User: The target is thiamine biosynthesis protein ThiS from Chloroflexota: MRETKITVNGEDQPYREQTVAELLAMQGIAPDQAGIAVAVNGKVIVRGRWQEHRLQPNDRVEIVKAVAGG

The starting nanobody, numbered sequentially along its chain, is: EVQLVESGGGLVQPGGSLRLSCAASGFTFSEAHFSWVRQAPGKGLEWVAFILKWPGYTDYVDSVKGRFTISRDNAKKSLYLQMNSLRAEDTAVYYCAKVSTTRGGIDSRGQGTLVTVSS

Computed backbone of the complex, before any changes:
Amino acid sequence: MRETKITVNGEDQPYREQTVAELLAMQGIAPDQAGIAVAVNGKVIVRGRWQEHRLQPNDRVEIVKAVAGG
Amino acid sequence: EVQLVESGGGLVQPGGSLRLSCAASGFTFSEAHFSWVRQAPGKGLEWVAFILKWPGYTDYVDSVKGRFTISRDNAKKSLYLQMNSLRAEDTAVYYCAKVSTTRGGIDSRGQGTLVTVSS
Repeated sequence: MRETKITVNGEDQPYREQTVAELLAMQGIAPDQAGIAVAVNGKVIVRGRWQEHRLQPNDRVEIVKAVAGG
Repeated sequence: EVQLVESGGGLVQPGGSLRLSCAASGFTFSEAHFSWVRQAPGKGLEWVAFILKWPGYTDYVDSVKGRFTISRDNAKKSLYLQMNSLRAEDTAVYYCAKVSTTRGGIDSRGQGTLVTVSS
């Protein structure tokens, strides 16, 4: 509990009070970047909601990057 | 082993249409997200469209919105790209791509299918 976390694409990281947009910014993803989708706990958070959707402890986040990533 | 095989490319006049197909095997199709990406001669790779595993979630690069439609058929393990109102700038090798749930990016793509739009 004191070491609360979220999971991003299957990897744990410390929970921080943050929005989806802020999490994406930490990943180097701009708010208008094409080819990006986000789901939280299996539910898609549409782009228009990224700046207002606050992550919660133990959220499971999937970031879909539909462009060449590596 | 994951396999993705594109087909349906060819030579077409501006304003014409093509339908690309992608046959997939070696993984659970219904649990995957997919993308079409393309590479024009001498250019970098450009994202075209994605379709998520959840129904109703697609998106497109602005330059193809209203002209291209991505779709999937989970029973046939196939991904499609319907391309209408084709323009010379759509000329590229088109790749079907599986999007990684662990990296969040493309983890597999096919060999590509060439689309040439020329007068």

Model: Every structure and binding effect here is computed, not measured.

User: The first round puts threonine in place of the binder's Phe50, which touches target Gly35, Ile36, Ala37 and Ala66. What happens?

Model: Predicted binding is weaker. Thr50 only grazes target Ala66, and binder Trp54 trades target Val44 for Glu62. Threonine is probably too small to cover the patch beneath the ring.

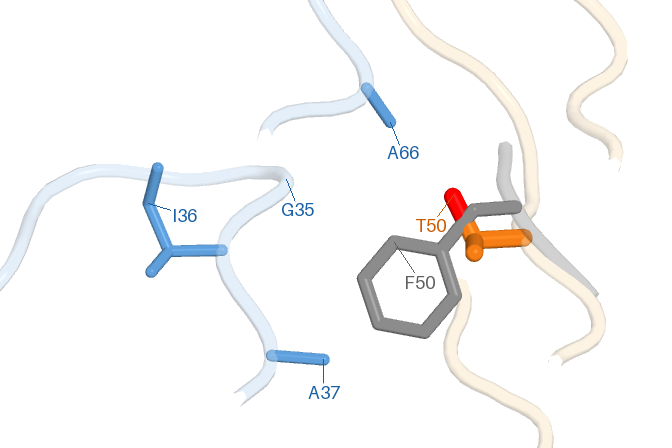
Threonine (orange) in place of Phe50 (gray), with target Gly35, Ile36, Ala37 and Ala66 (blue). These views use one predicted model apiece and draw its polar contacts as dashes; the text counts only contacts that most of the models share.

User: What about tyrosine in place of His33, which sits in CDR1 against target Val64?

Model: Predicted affinity decreases sharply. Tyr33 cannot be placed reliably, so crowding by the larger ring is only a guess.

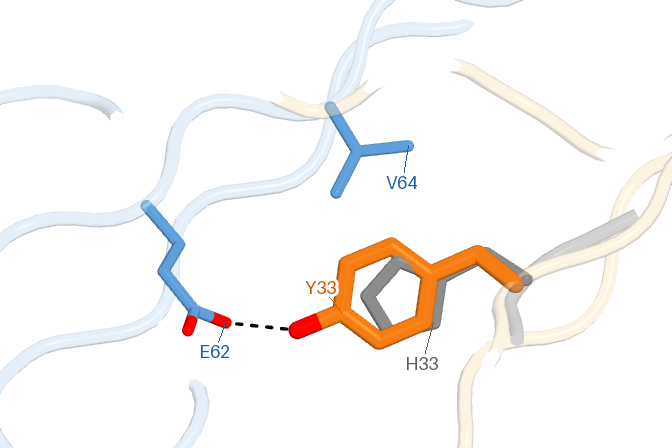
Tyrosine in place of His33, with target Glu62 and Val64.

User: And valine in place of Phe50, the CDR2 ring spanning target Gly35 to Ala37 and Ala66?

Model: This is a poorer predicted binder. Its contacts are uncertain, but the outcome suggests that being hydrophobic is not enough here.

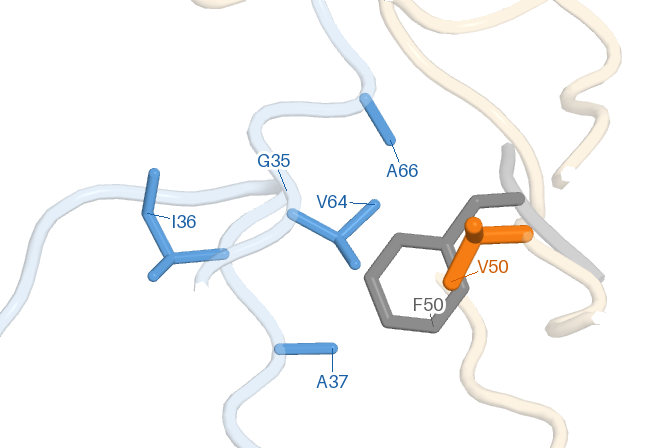
Valine in place of Phe50, with target Gly35 to Ala37, Val64 and Ala66.

User: How does phenylalanine fare in place of His33, beside target Val64?

Model: Predicted binding is much weaker, with no dependable pose. Phenylalanine lacks tyrosine's hydroxyl, so their shared bulk is the likelier problem.

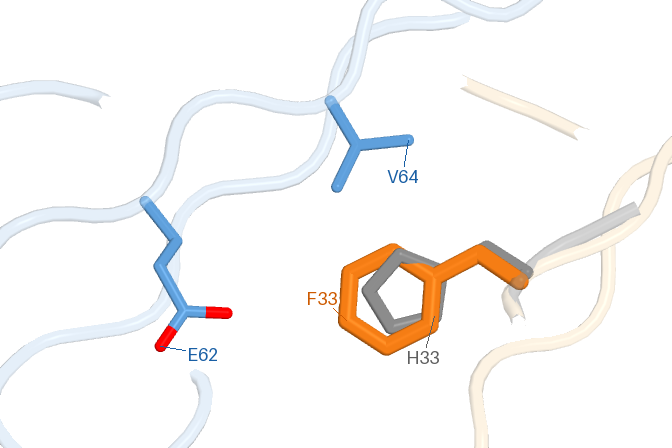
Phenylalanine in place of His33, with target Glu62 and Val64.

User: Next is asparagine in place of Lys53, a CDR2 residue that brushes target Glu62.

Model: Predicted affinity is about the same, so the start remains the baseline. Asn53 makes no lasting contact. Binder Trp54 gains target Ala37, Val38 and Val64, perhaps offsetting packing lost nearby.

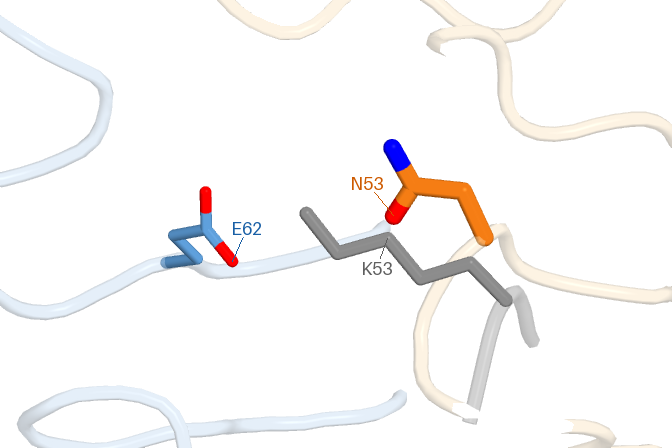
Asparagine in place of Lys53, with target Glu62.

User: In CDR3, what about leucine in place of Gly104, which makes a backbone hydrogen bond with target Lys65?

Model: This mutation is predicted to strengthen binding and joins the baseline. Leu104 rests against target Ile63 and Lys65, while binder Gly105 takes over the backbone bond. The gain probably comes from adding hydrophobic contact with this strand while keeping a hydrogen bond to it.

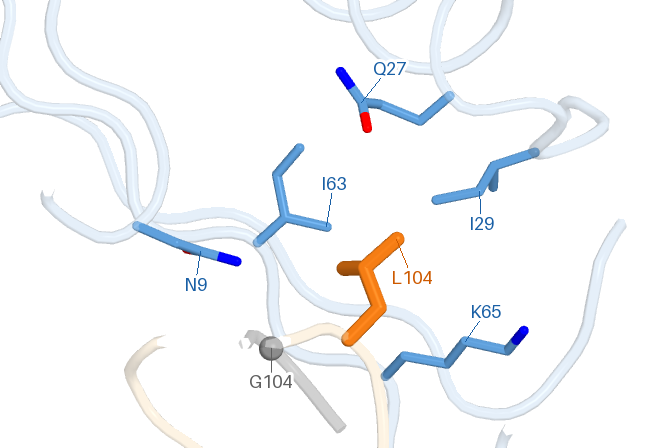
Leucine in place of Gly104, with target Asn9, Gln27, Ile29, Ile63 and Lys65.

User: And isoleucine in place of Phe50, which still covers target Gly35 to Ala37 and Ala66?

Model: Predicted affinity decreases. Ile50 keeps only target Ala66, and binder Ser35 loses its packing there. A branched side chain apparently cannot match the flat ring's reach.

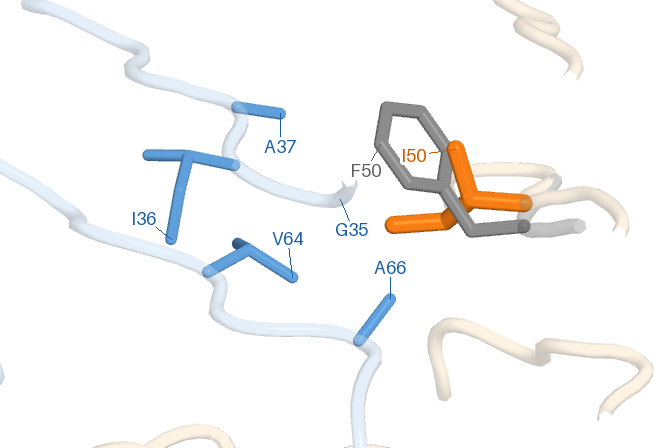
Isoleucine in place of Phe50, with target Gly35 to Ala37, Val64 and Ala66.

User: What about asparagine in place of Pro55, a CDR2 residue with no persistent target contact?

Model: It is a better predicted binder, so the baseline now carries Asn55 and Leu104. Asn55 also lacks a steady contact. Binder Trp54 gains target Val64, while binder Leu52 loosens from target Ala37 and Val64. Removing proline may let the loop settle differently, but the contacts do not clearly explain the gain.

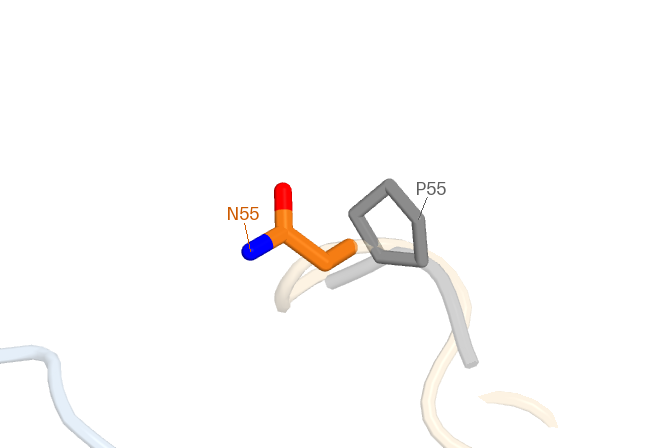
Asparagine in place of Pro55, with no target residue close enough to draw.

User: On this baseline, what does threonine do in place of Phe50, over target Gly35 to Ala37 and Ala66?

Model: Predicted binding is far weaker. Thr50 again only skims target Ala66, and this time binder Ser35 loses its hydrogen bond to that residue's backbone, which may add to the cost of removing the ring.

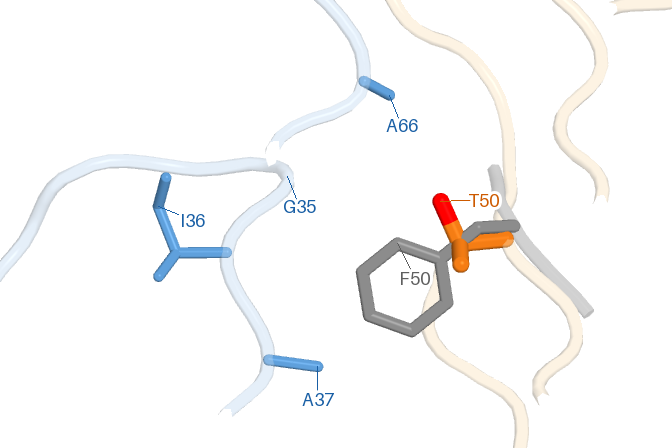
Threonine in place of Phe50, with target Gly35, Ile36, Ala37 and Ala66.

User: The next round puts aspartate in place of Gly105, whose backbone bonds to target Lys65.

Model: Predicted affinity decreases greatly. Despite its opposite charge, Asp105 hardly meets that lysine, and the backbone bond is gone. Binder Ile106 also loses target Ala68. A side chain here probably keeps the backbones from pairing.

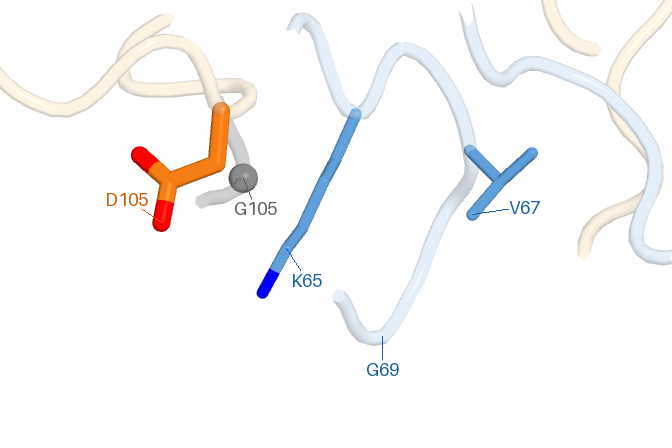
Aspartate in place of Gly105, with target Lys65, Val67 and Gly69.

User: How about threonine in place of Leu52 in CDR2, now only lightly touching target Ala37 and Val64?

Model: Predicted binding is essentially unchanged, and Leu52 stays. Thr52 grazes target Ala37, while binder Lys53 gains a salt bridge to target Glu62. The leucine may have had little packing to lose.

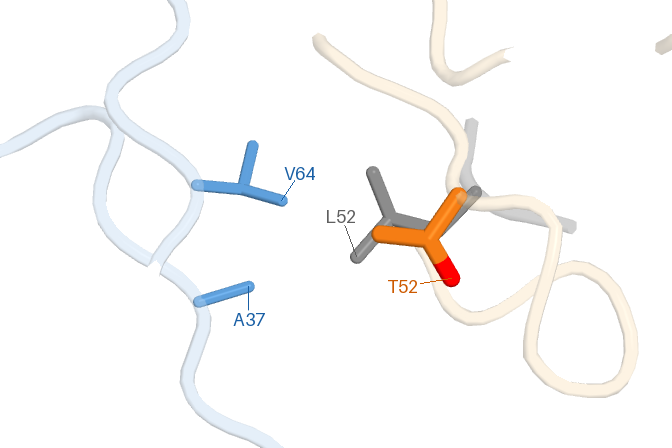
Threonine in place of Leu52, with target Ala37 and Val64.

User: And leucine in place of Val99, which lies in CDR3 against target Ala66?

Model: Predicted affinity holds about level, so Val99 stays. Leu99 touches the same alanine, and its extra carbon seems to add little. Binder Trp54 gains target Ala37, but binder Ser35 loses its hydrogen bond.

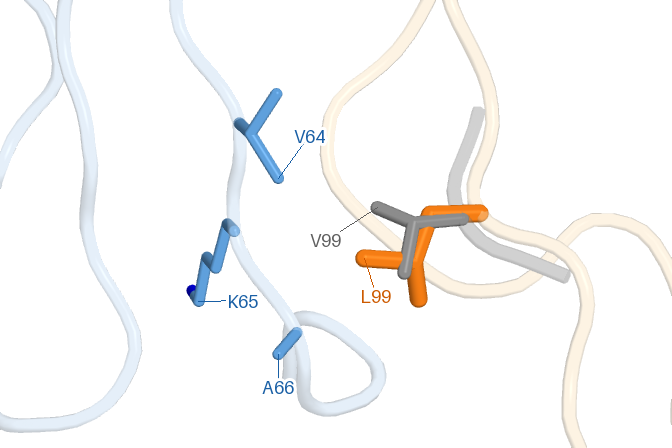
Leucine in place of Val99, with target Val64, Lys65 and Ala66.

User: What happens with aspartate in place of Tyr57, a CDR2 residue resting on target Val44?

Model: This is a much poorer predicted binder. Asp57 still touches that valine, so the contacts alone do not explain it. Exchanging a broad ring for a charge beside a hydrophobic residue plausibly costs favorable interactions with water.

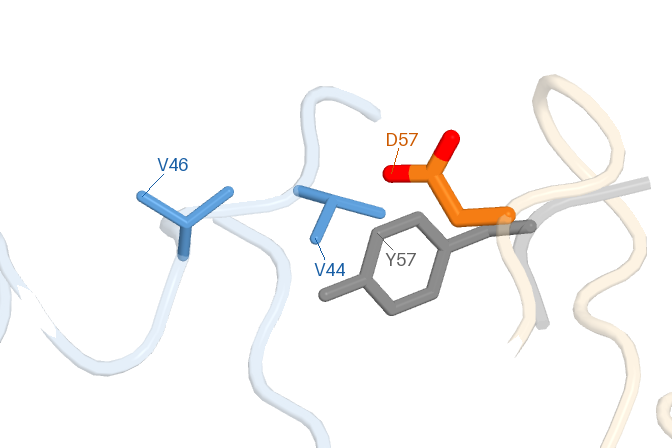
Aspartate in place of Tyr57, with target Val44 and Val46.

User: And isoleucine in place of Leu52, with its faint contact to target Ala37 and Val64?

Model: The mutation is predicted to weaken binding greatly. Yet Ile52 sits against both residues, and binder Trp54 gains a hydrogen bond to target Glu62. These contacts do not explain the loss. Nor does branching near the backbone alone, since threonine shares it and is tolerated.

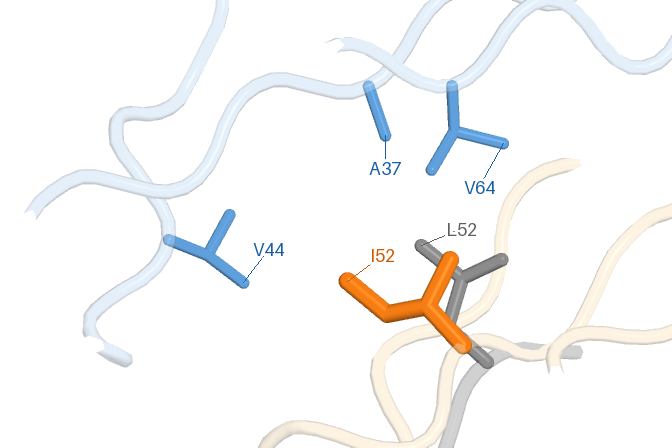
Isoleucine in place of Leu52, with target Ala37, Val44 and Val64.

User: What about lysine in place of Gly105, the backbone partner of target Lys65?

Model: Predicted binding is weaker. Lys105 loses the bond and only brushes that residue, although the backbone of binder Thr101 gains a hydrogen bond to target Asn9. With either charge disfavored, losing glycine is the likelier cause.

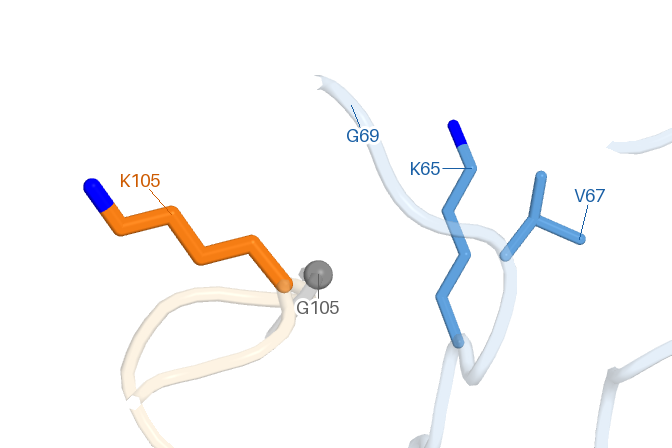
Lysine in place of Gly105, with target Lys65, Val67 and Gly69.

User: How does asparagine fare in place of His33, which still touches target Val64?

Model: Predicted affinity increases, and Asn33 enters the baseline. It only skims target Val64, which binder Leu52 now presses against. Binder Lys53 forms a salt bridge with target Glu62, and binder Trp54 reaches target Gly42. A smaller residue may let CDR2 settle closer, consistent with the losses from larger rings here.

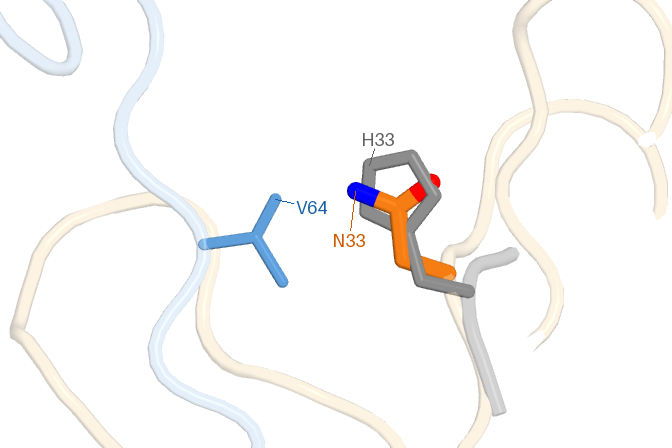
Asparagine in place of His33, with target Val64.

User: And tryptophan in place of Gly105, still bonded through its backbone to target Lys65?

Model: Predicted binding is much weaker. Trp105 lies against that lysine without the backbone bond. Binder Leu104 loses target Ile63 and Lys65, and binder Ser35 loses its hydrogen bond. The bulky ring probably pushes CDR3 out of position.

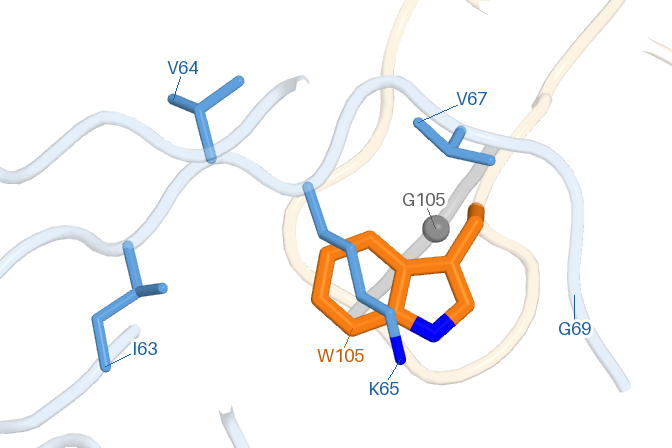
Tryptophan in place of Gly105, with target Ile63, Val64, Lys65, Val67 and Gly69.

User: Which design is best overall?

Model: The one carrying Asn33, Asn55 and Leu104, a far better predicted binder than the start, with a confidently modelled interface: EVQLVESGGGLVQPGGSLRLSCAASGFTFSEANFSWVRQAPGKGLEWVAFILKWNGYTDYVDSVKGRFTISRDNAKKSLYLQMNSLRAEDTAVYYCAKVSTTRLGIDSRGQGTLVTVSS

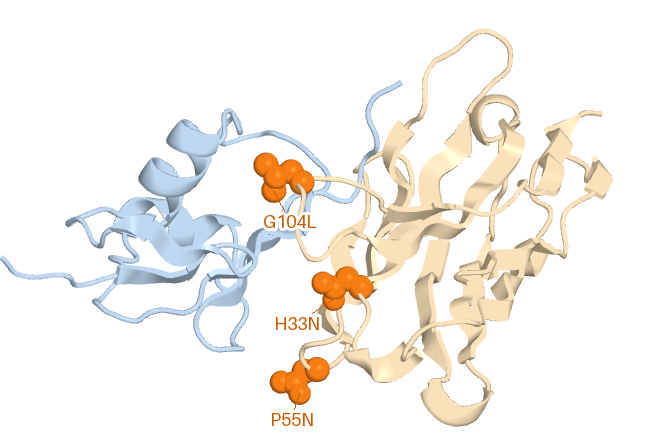
The final complex, with the target pale blue, the binder pale orange, and binder Asn33, Asn55 and Leu104 as orange spheres.

User: What does this target want from a binder?

Model: The predictions favor aromatic cover for a largely hydrophobic surface. Binder Phe50 spans target Gly35 to Ala37 and Ala66, and binder Tyr57 covers target Val44 and Val46. Binder Trp47 and Trp54 also make broad contacts, though no mutation tests them.

Along target Ile63 to Val67, they favor hydrophobic binder residues, Val99, Leu104 and the untested Ile106, with glycine at 105 for the backbone bond to target Lys65. Binder Ser35 adds a hydrogen bond to target Ala66, and binder Lys53 a salt bridge to target Glu62. Asparagine is favored at binder positions 33 and 55, probably for indirect reasons.

In the binder, the predictions argue against large rings at 33, smaller branched residues at 50, isoleucine at 52, aspartate at 57, and charged or bulky side chains at 105.